Substitutions in a nanobody against a bacteriocin immunity protein

The surface this nanobody covers is mostly helical, with an adjoining loop, and mixes greasy side chains with polar and charged ones. It belongs to a bacteriocin immunity protein from Bacillota. The structures and binding effects described here may be plausible, but all are computed and none is measured.

Target sequence: MTKYYLKMDNIMKNMFVVALNDELQAQSEQDECLEETKALLKKVSEYDLAQKRLQITAGEQRQIRKALNRLRSKYLAAGRYSDGIDKIIIQVAKLNTTRHMFW

Starting nanobody: EVQLVESGGGLVQAGGSLRLSCAASGFTVSDYEMTWYRQAPGKEREWVAAITSSGSTSYADSVKGRFTISRDNSKNTVYLQMNSLKPEDTAVYYCNVEFDLGGLGTQQYWGQGTQVTVSS

Co-folded model of the target and the binder:
Amino acid sequence: MTKYYLKMDNIMKNMFVVALNDELQAQSEQDECLEETKALLKKVSEYDLAQKRLQITAGEQRQIRKALNRLRSKYLAAGRYSDGIDKIIIQVAKLNTTRHMFW
Amino acid sequence: EVQLVESGGGLVQAGGSLRLSCAASGFTVSDYEMTWYRQAPGKEREWVAAITSSGSTSYADSVKGRFTISRDNSKNTVYLQMNSLKPEDTAVYYCNVEFDLGGLGTQQYWGQGTQVTVSS
Repeated sequence: MTKYYLKMDNIMKNMFVVALNDELQAQSEQDECLEETKALLKKVSEYDLAQKRLQITAGEQRQIRKALNRLRSKYLAAGRYSDGIDKIIIQVAKLNTTRHMFW
Repeated sequence: EVQLVESGGGLVQAGGSLRLSCAASGFTVSDYEMTWYRQAPGKEREWVAAITSSGSTSYADSVKGRFTISRDNSKNTVYLQMNSLKPEDTAVYYCNVEFDLGGLGTQQYWGQGTQVTVSS
């Protein structure tokens, strides 16, 4: 299974927790991703920043991007700045580009 | 899910003691500053006590020497030990955590609250 390594700091970790929690609250009981979102939230919340890099799968990367986009949409709907979320979305998206470079 | 669940409130006579608990999920309490607030009927929510990630504690003047904030990291739980209770301590007590999002400000999470009633 393909693995990505993402550099983490405390702001990024907090953003992931907030975004995944918001996504979890929006998901119905019948959402196929509900248990995966719960598991990913637990994994991120328990991540030790001393390790500096978070190991995630392509599926987990997609879940993080989905959650960040949802949070971004909520900020924009409230008339708030989204620049901090946009920067993090770009960092997460770069993992795909790096992965493709190593066929 | 990020949750804070307070418990341990109740009815107690003046001079008595109670211990409040705040069970947290979706984050590690020792990574954050955890705070107790209270709100009496018709009043603004009032800061009571805090414990930092390093374990340093602080208290409002009205509760110093009577209340003690602590935590048990193995249970992911924060406590408020309340001694020498007075009728003016009657309030709903809330647990709070604040997540720093950098330039986006902060995100706060609150528990549902637990009622403390001190009879004279």

Residues are numbered sequentially along each chain, not by an antibody scheme. The nanobody's CDR3 lies across the target's helical I11, N14, M15, V17 and V18 and reaches R80 in the target's loop. In CDR1, D31 forms a salt bridge with target K13, and Y32 hydrogen-bonds to target N14. Framework V2 meets target N21. Each design is made from, and compared with, the best so far, called the reference, which is initially the starting nanobody.

Design 1. What L104W/Y109T does, basically, is reduce predicted binding sharply. In the reference, CDR3's L104 nestles among the target's M15, Y75, G84 and I85, while Y109 only grazes target V18 and N21. Tryptophan may be too bulky for that niche, but the variant cannot be placed reliably, so its contacts are unknown.

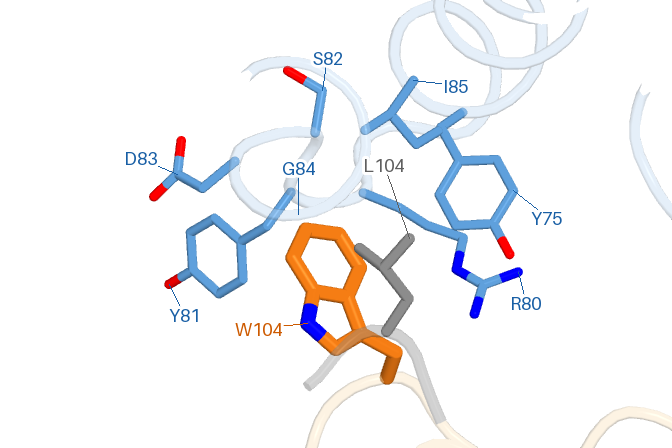
L104W overlaid on the reference pose near target Y75, R80 and I85, with the old side chain gray, the new one orange and target residues blue. Throughout, dashed lines are the polar contacts of just the one model drawn; a bond that most other predictions lack is treated as absent in the text.

Design 2. F99H/Y109S yields a binder predicted to grip the target far less firmly than the reference. CDR3's F99 normally covers target N14, V17 and V18. Histidine is more polar and probably suits the valines less, though the ring at 109 is lost too and no dependable pose emerges.

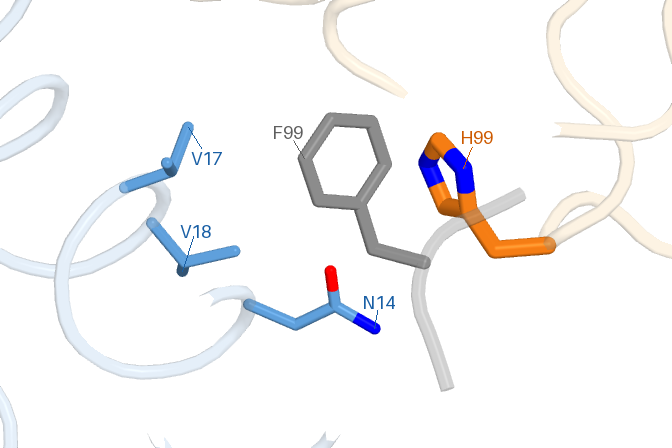
F99H overlaid on the reference pose beside target N14, V17 and V18.

Design 3. The Y32N/F99Y variant, modelled with the target, is seemingly a weaker binder. Y99 keeps the phenylalanine's contacts, whereas the short N32 loses the hydrogen bond to target N14 and hardly reaches it. Either that loss or the added hydroxyl at 99 could be responsible.

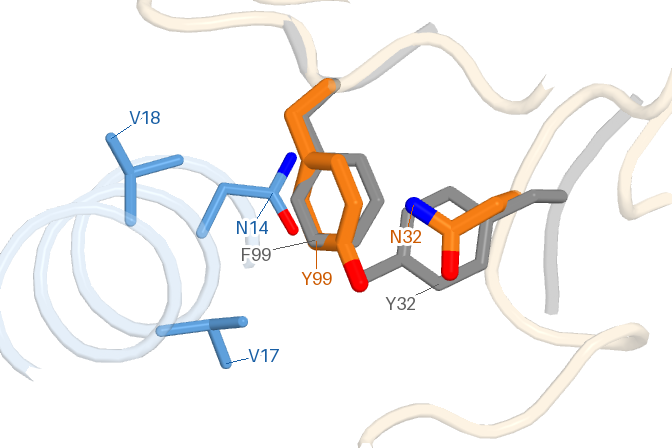
Y32N/F99Y with target N14, V17 and V18.

Design 4. F99Y/L101F cuts predicted binding severely, leaving no trustworthy pose. CDR3's L101 ordinarily rests against target N14 and M15, and enlarging both it and F99 may crowd the helix.

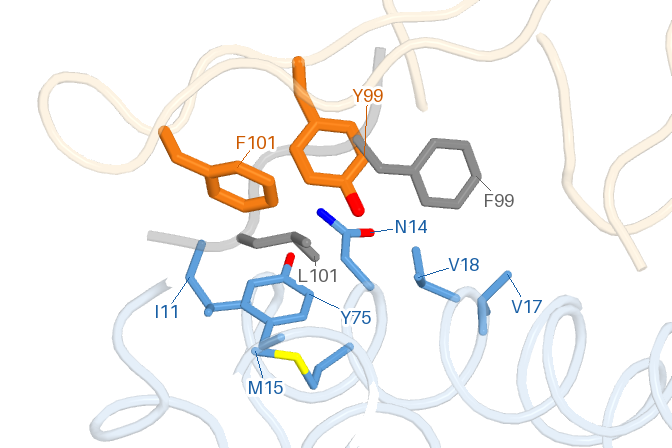
F99Y/L101F overlaid on the reference pose near target N14, M15 and V18.

Design 5. Y32H/Y109H gives a much looser expected grip. One tyrosine bonded to target N14 and the other skimmed target V18 and N21. Histidines offer less reach and less greasy surface, but with the pose uncertain, neither can be singled out.

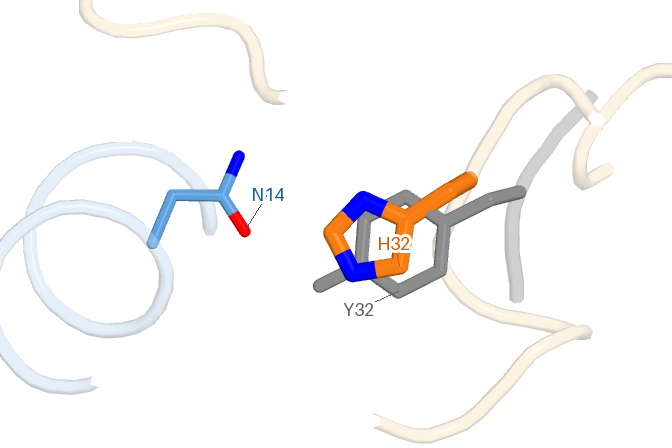
Y32H beside target N14.

Design 6. In the model, T28H/G102I appears to be a far weaker binder, with no settled placement. CDR1's T28 only brushed target S45, and CDR3's G102 only brushed target I11. Isoleucine might lack room or restrict a loop that glycine leaves flexible.

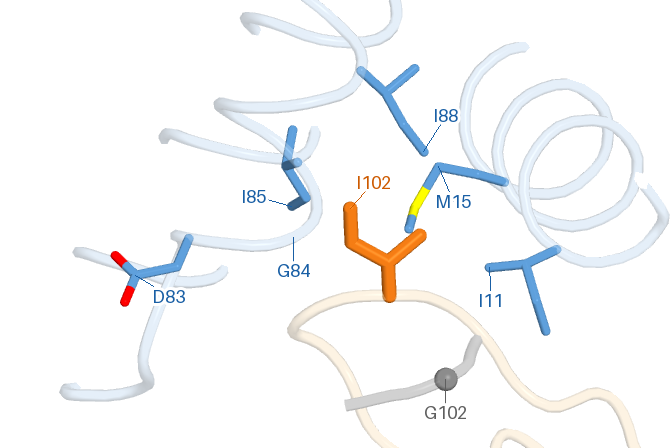
G102I overlaid on the reference pose near target I11, M15 and I85.

Design 7. The predicted effect of F27L/L101N is a large drop in binding. CDR1's F27 had little contact with target S45, though it may support its own loop. Asparagine at 101 would put a polar amide by the target's greasy M15, but there is no reliable structure to check.

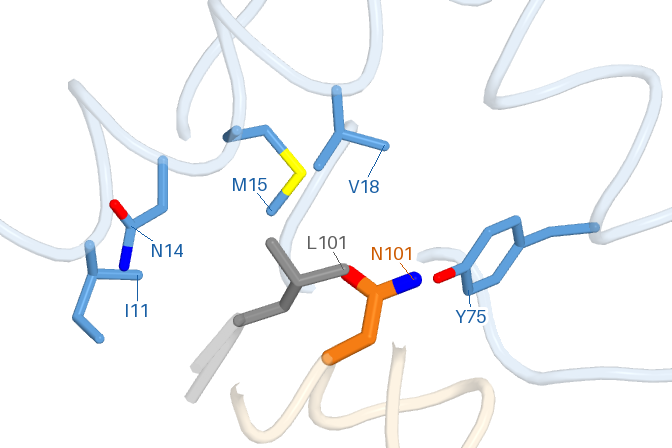
L101N overlaid on the reference pose near target N14, M15 and V18.

Design 8. G26S/F27R yields a binder expected to hold on far less firmly. CDR1's G26 sat loosely by target V17, L41 and S45. A hydroxyl and a neighboring positive charge may suit this partly hydrophobic patch poorly, and the complex cannot be modelled with confidence.

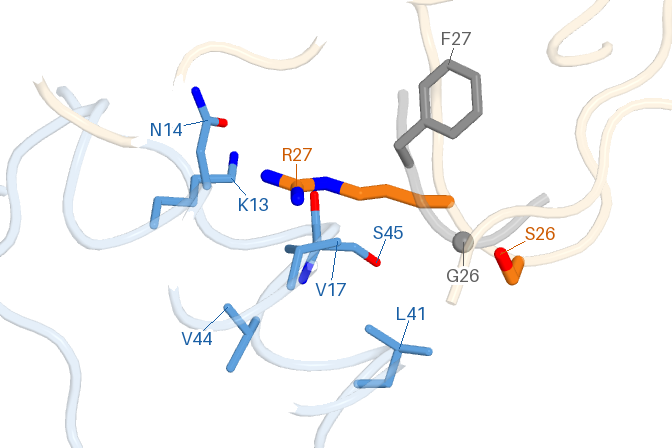
G26S/F27R overlaid on the reference pose near target V17, L41 and S45.

Design 9. G26R/F99Y, as modelled, looks much weaker and finds no convincing pose. Y99 kept its contacts in design 3, so suspicion falls on the long, charged arginine near target L41, though it is not tested alone.

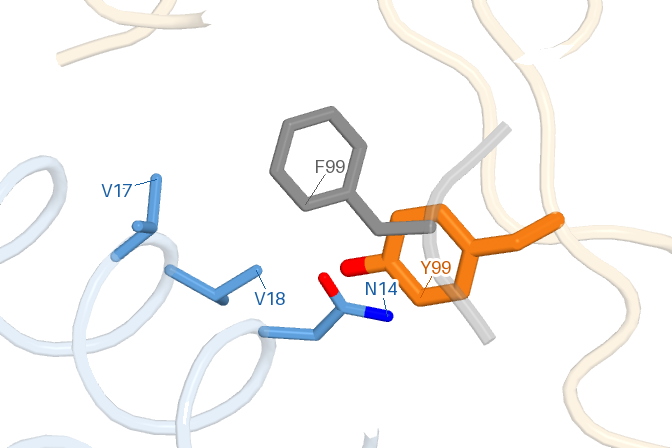
F99Y overlaid on the reference pose beside target N14, V17 and V18.

Design 10. What F99Y/L101V does is lower computed binding steeply. Valine stays hydrophobic but may fall short of target N14 and M15, which leucine reached. The pose is unresolved, and Y99 may contribute.

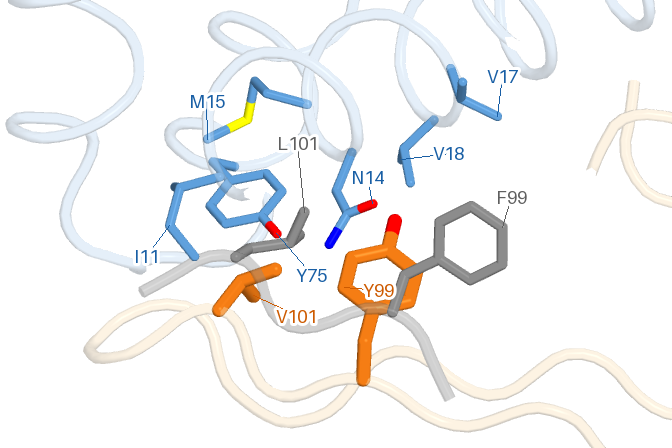
F99Y/L101V overlaid on the reference pose near target N14, M15 and V18.

Design 11. D100N/L101F leaves a far weaker predicted grip and no credible pose. CDR3's D100 lay against target I11 and made a backbone hydrogen bond with target N14, which asparagine could in principle preserve. F101 now appears with a different partner and again fares poorly, hinting that the ring does not fit.

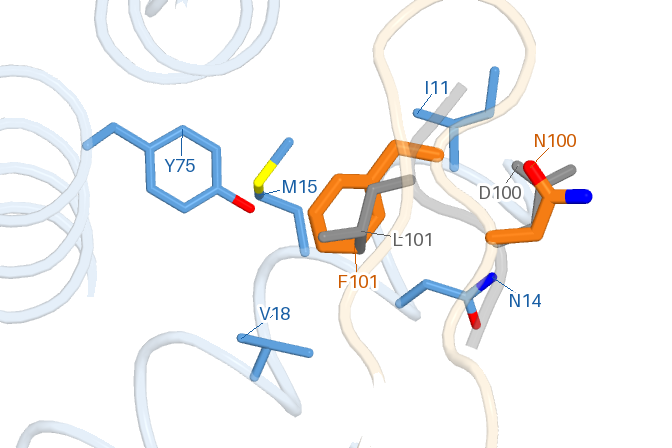
D100N/L101F near target I11, N14 and M15.

Design 12. The Y32M/L104P variant is seemingly no different as a binder in the model, so the reference stays. M32 gives up the hydrogen bond to target N14. P104 loses target G84 but retains M15, Y75, I85 and the backbone bond to R80. Meanwhile the nanobody's L101 gains target V18 and Y75, and its T106 adds a backbone bond to R80. These gains may offset the losses.

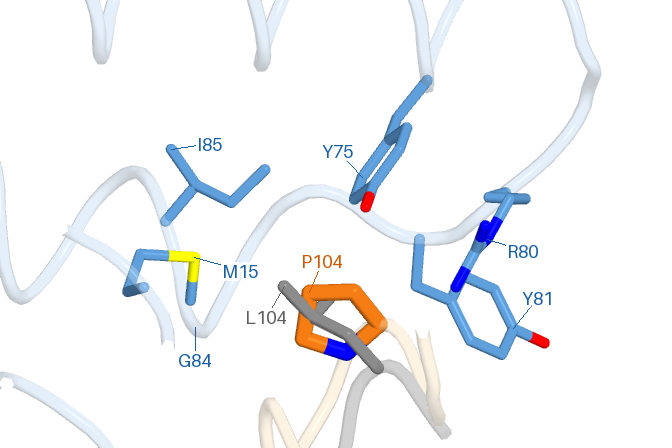
L104P among target M15, Y75, R80 and I85.

Design 13. L101M/G102S reduces predicted binding. The flexible M101 keeps target M15 and trades N14 for V18, S102 settles against target I11, and Y109 gains a hydrogen bond to target N21. These contacts do not explain the decline.

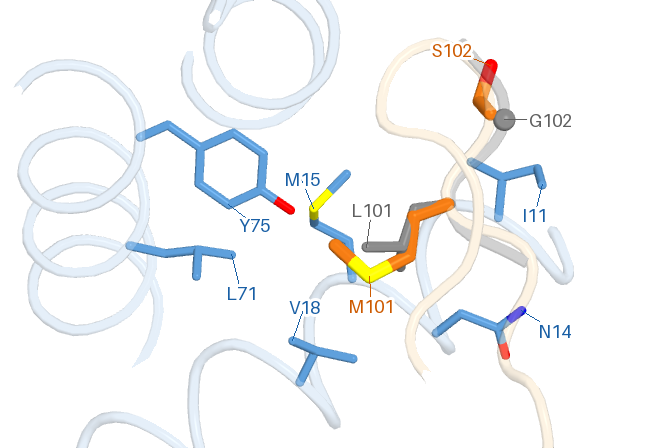
L101M/G102S near target I11, M15 and V18.

Design 14. T28H/L104H yields a binder computed to grip much less firmly, with no clear pose. A polar ring may sit badly where leucine met target M15, Y75 and I85. However, H28, near target S45, also featured in design 6 and could share the blame.

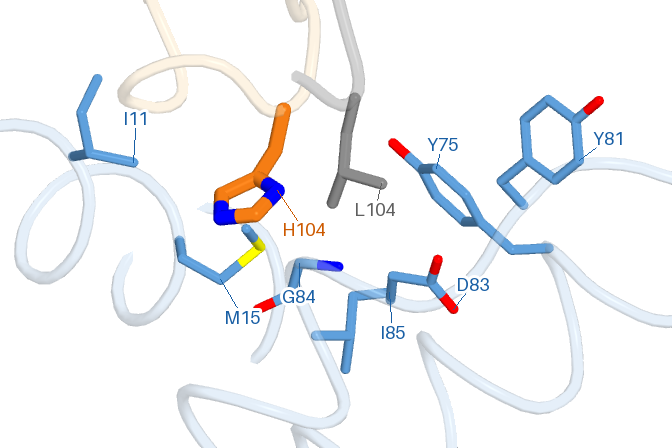
L104H overlaid on the reference pose near target M15, Y75 and I85.

Design 15. Modelled with the target, F99Y/L101A seems a far weaker binder and cannot be positioned securely. Alanine removes most of the side chain that covered target N14 and M15, plausibly leaving a gap, although Y99 again confounds the reading.

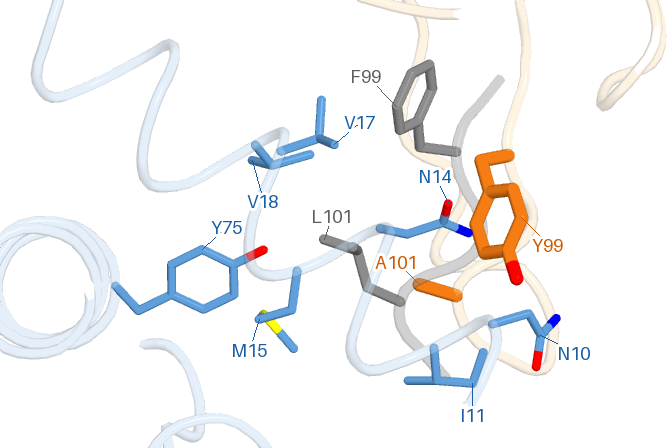
F99Y/L101A overlaid on the reference pose near target N14, M15 and V18.

Design 16. What G26A/T28I does, basically, is boost predicted binding greatly. A26 presses against target L41, which glycine only skimmed, while I28 makes just glancing contact with target S45 and E46. The new methyl group suits a leucine neighbor, and both substitutions may steady CDR1, so the credit cannot be divided. This design becomes the reference.

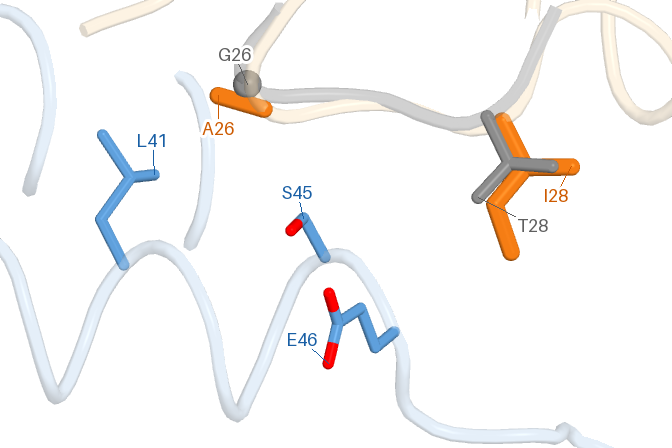
G26A/T28I beside target L41, S45 and E46.

Design 17. A26S/F27W gives a weaker predicted grip than the new reference. W27 lies against target V17 and S45, more than phenylalanine managed, but S26 has no lasting contact with the target. Losing the nonpolar contact with L41 may outweigh what the larger ring adds.

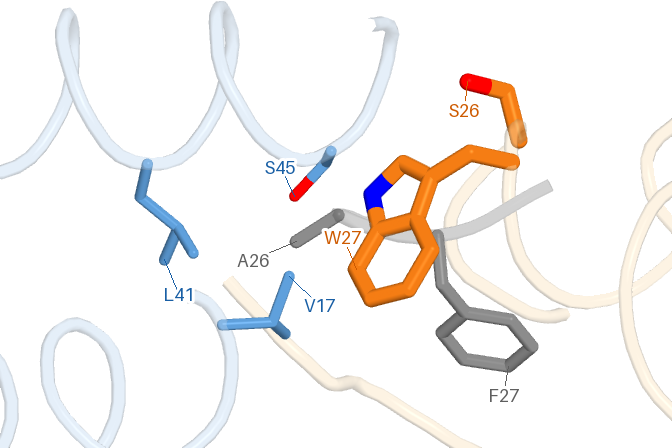
A26S/F27W near target V17, L41 and S45.

Design 18. The A26P/Q107Y variant, modelled in complex, is seemingly a stronger binder. P26 keeps target L41 and adds S45, and its ring may stiffen CDR1. In CDR3, Y107 meets target V18 as glutamine did, with a broader nonpolar face. Either could help, despite L104 losing touch with target G84. Both substitutions join I28 in the new reference.

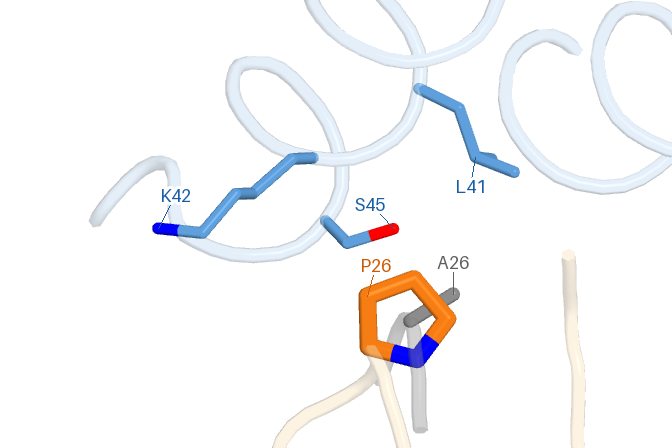
A26P beside target L41, K42 and S45.

Design 19. P26V/Y32I weakens predicted binding greatly. V26 keeps target L41 but loses S45, and I32 no longer engages target N14. The nanobody's E1 gains a backbone bond with target Q25 and its F27 meets target V17 and N21, while its V2 loses both its packing and its backbone bond with N21. This edge of the interface appears to shift unfavorably, and the reference stands.

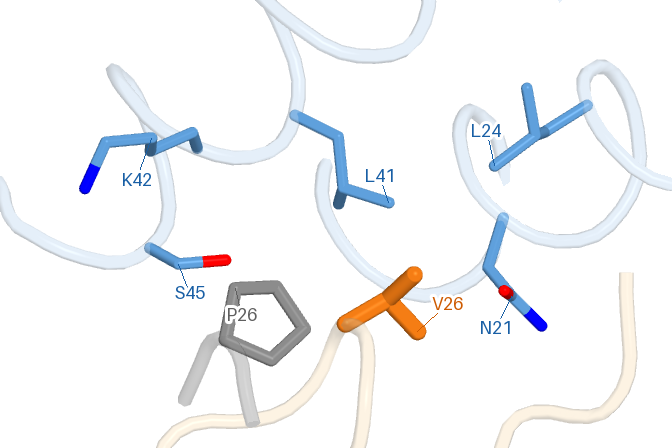
P26V near target N21, L41 and S45.

The best overall is design 18, which carries G26P/T28I/Q107Y. It has a confidently modelled interface and is predicted to bind far better than the starting nanobody.

Final nanobody: EVQLVESGGGLVQAGGSLRLSCAASPFIVSDYEMTWYRQAPGKEREWVAAITSSGSTSYADSVKGRFTISRDNSKNTVYLQMNSLKPEDTAVYYCNVEFDLGGLGTYQYWGQGTQVTVSS

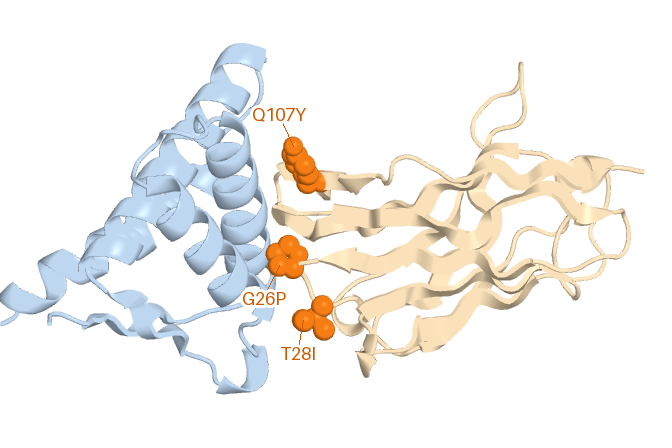
The whole final complex, with the target pale blue, the nanobody pale orange and side chains that differ from the start as orange spheres.

For this target, the predictions favor a hydrophobic CDR3 of the original proportions: F99 over target N14, V17 and V18, L101 against target N14 and M15, and L104 among target M15, Y75 and I85. Proline at 104 is tolerated alongside M32. Backbone hydrogen bonds from nanobody positions 2, 100 and 104 to target N21, N14 and R80 persist in the best design, as do the D31 salt bridge to target K13 and the Y32 bond to target N14.

The predicted gains come with a compact nonpolar residue at 26 against target L41, alanine or proline, accompanied by I28 and, in the best design, Y107 beside Y109 on target V18. The predictions disfavor designs with serine or arginine at 26, histidine at 28, tryptophan or histidine at 104, or any tested replacement of F27, F99, L101, G102 or Y109. Because every substitution is made with a partner, these preferences apply most safely to the combinations modelled.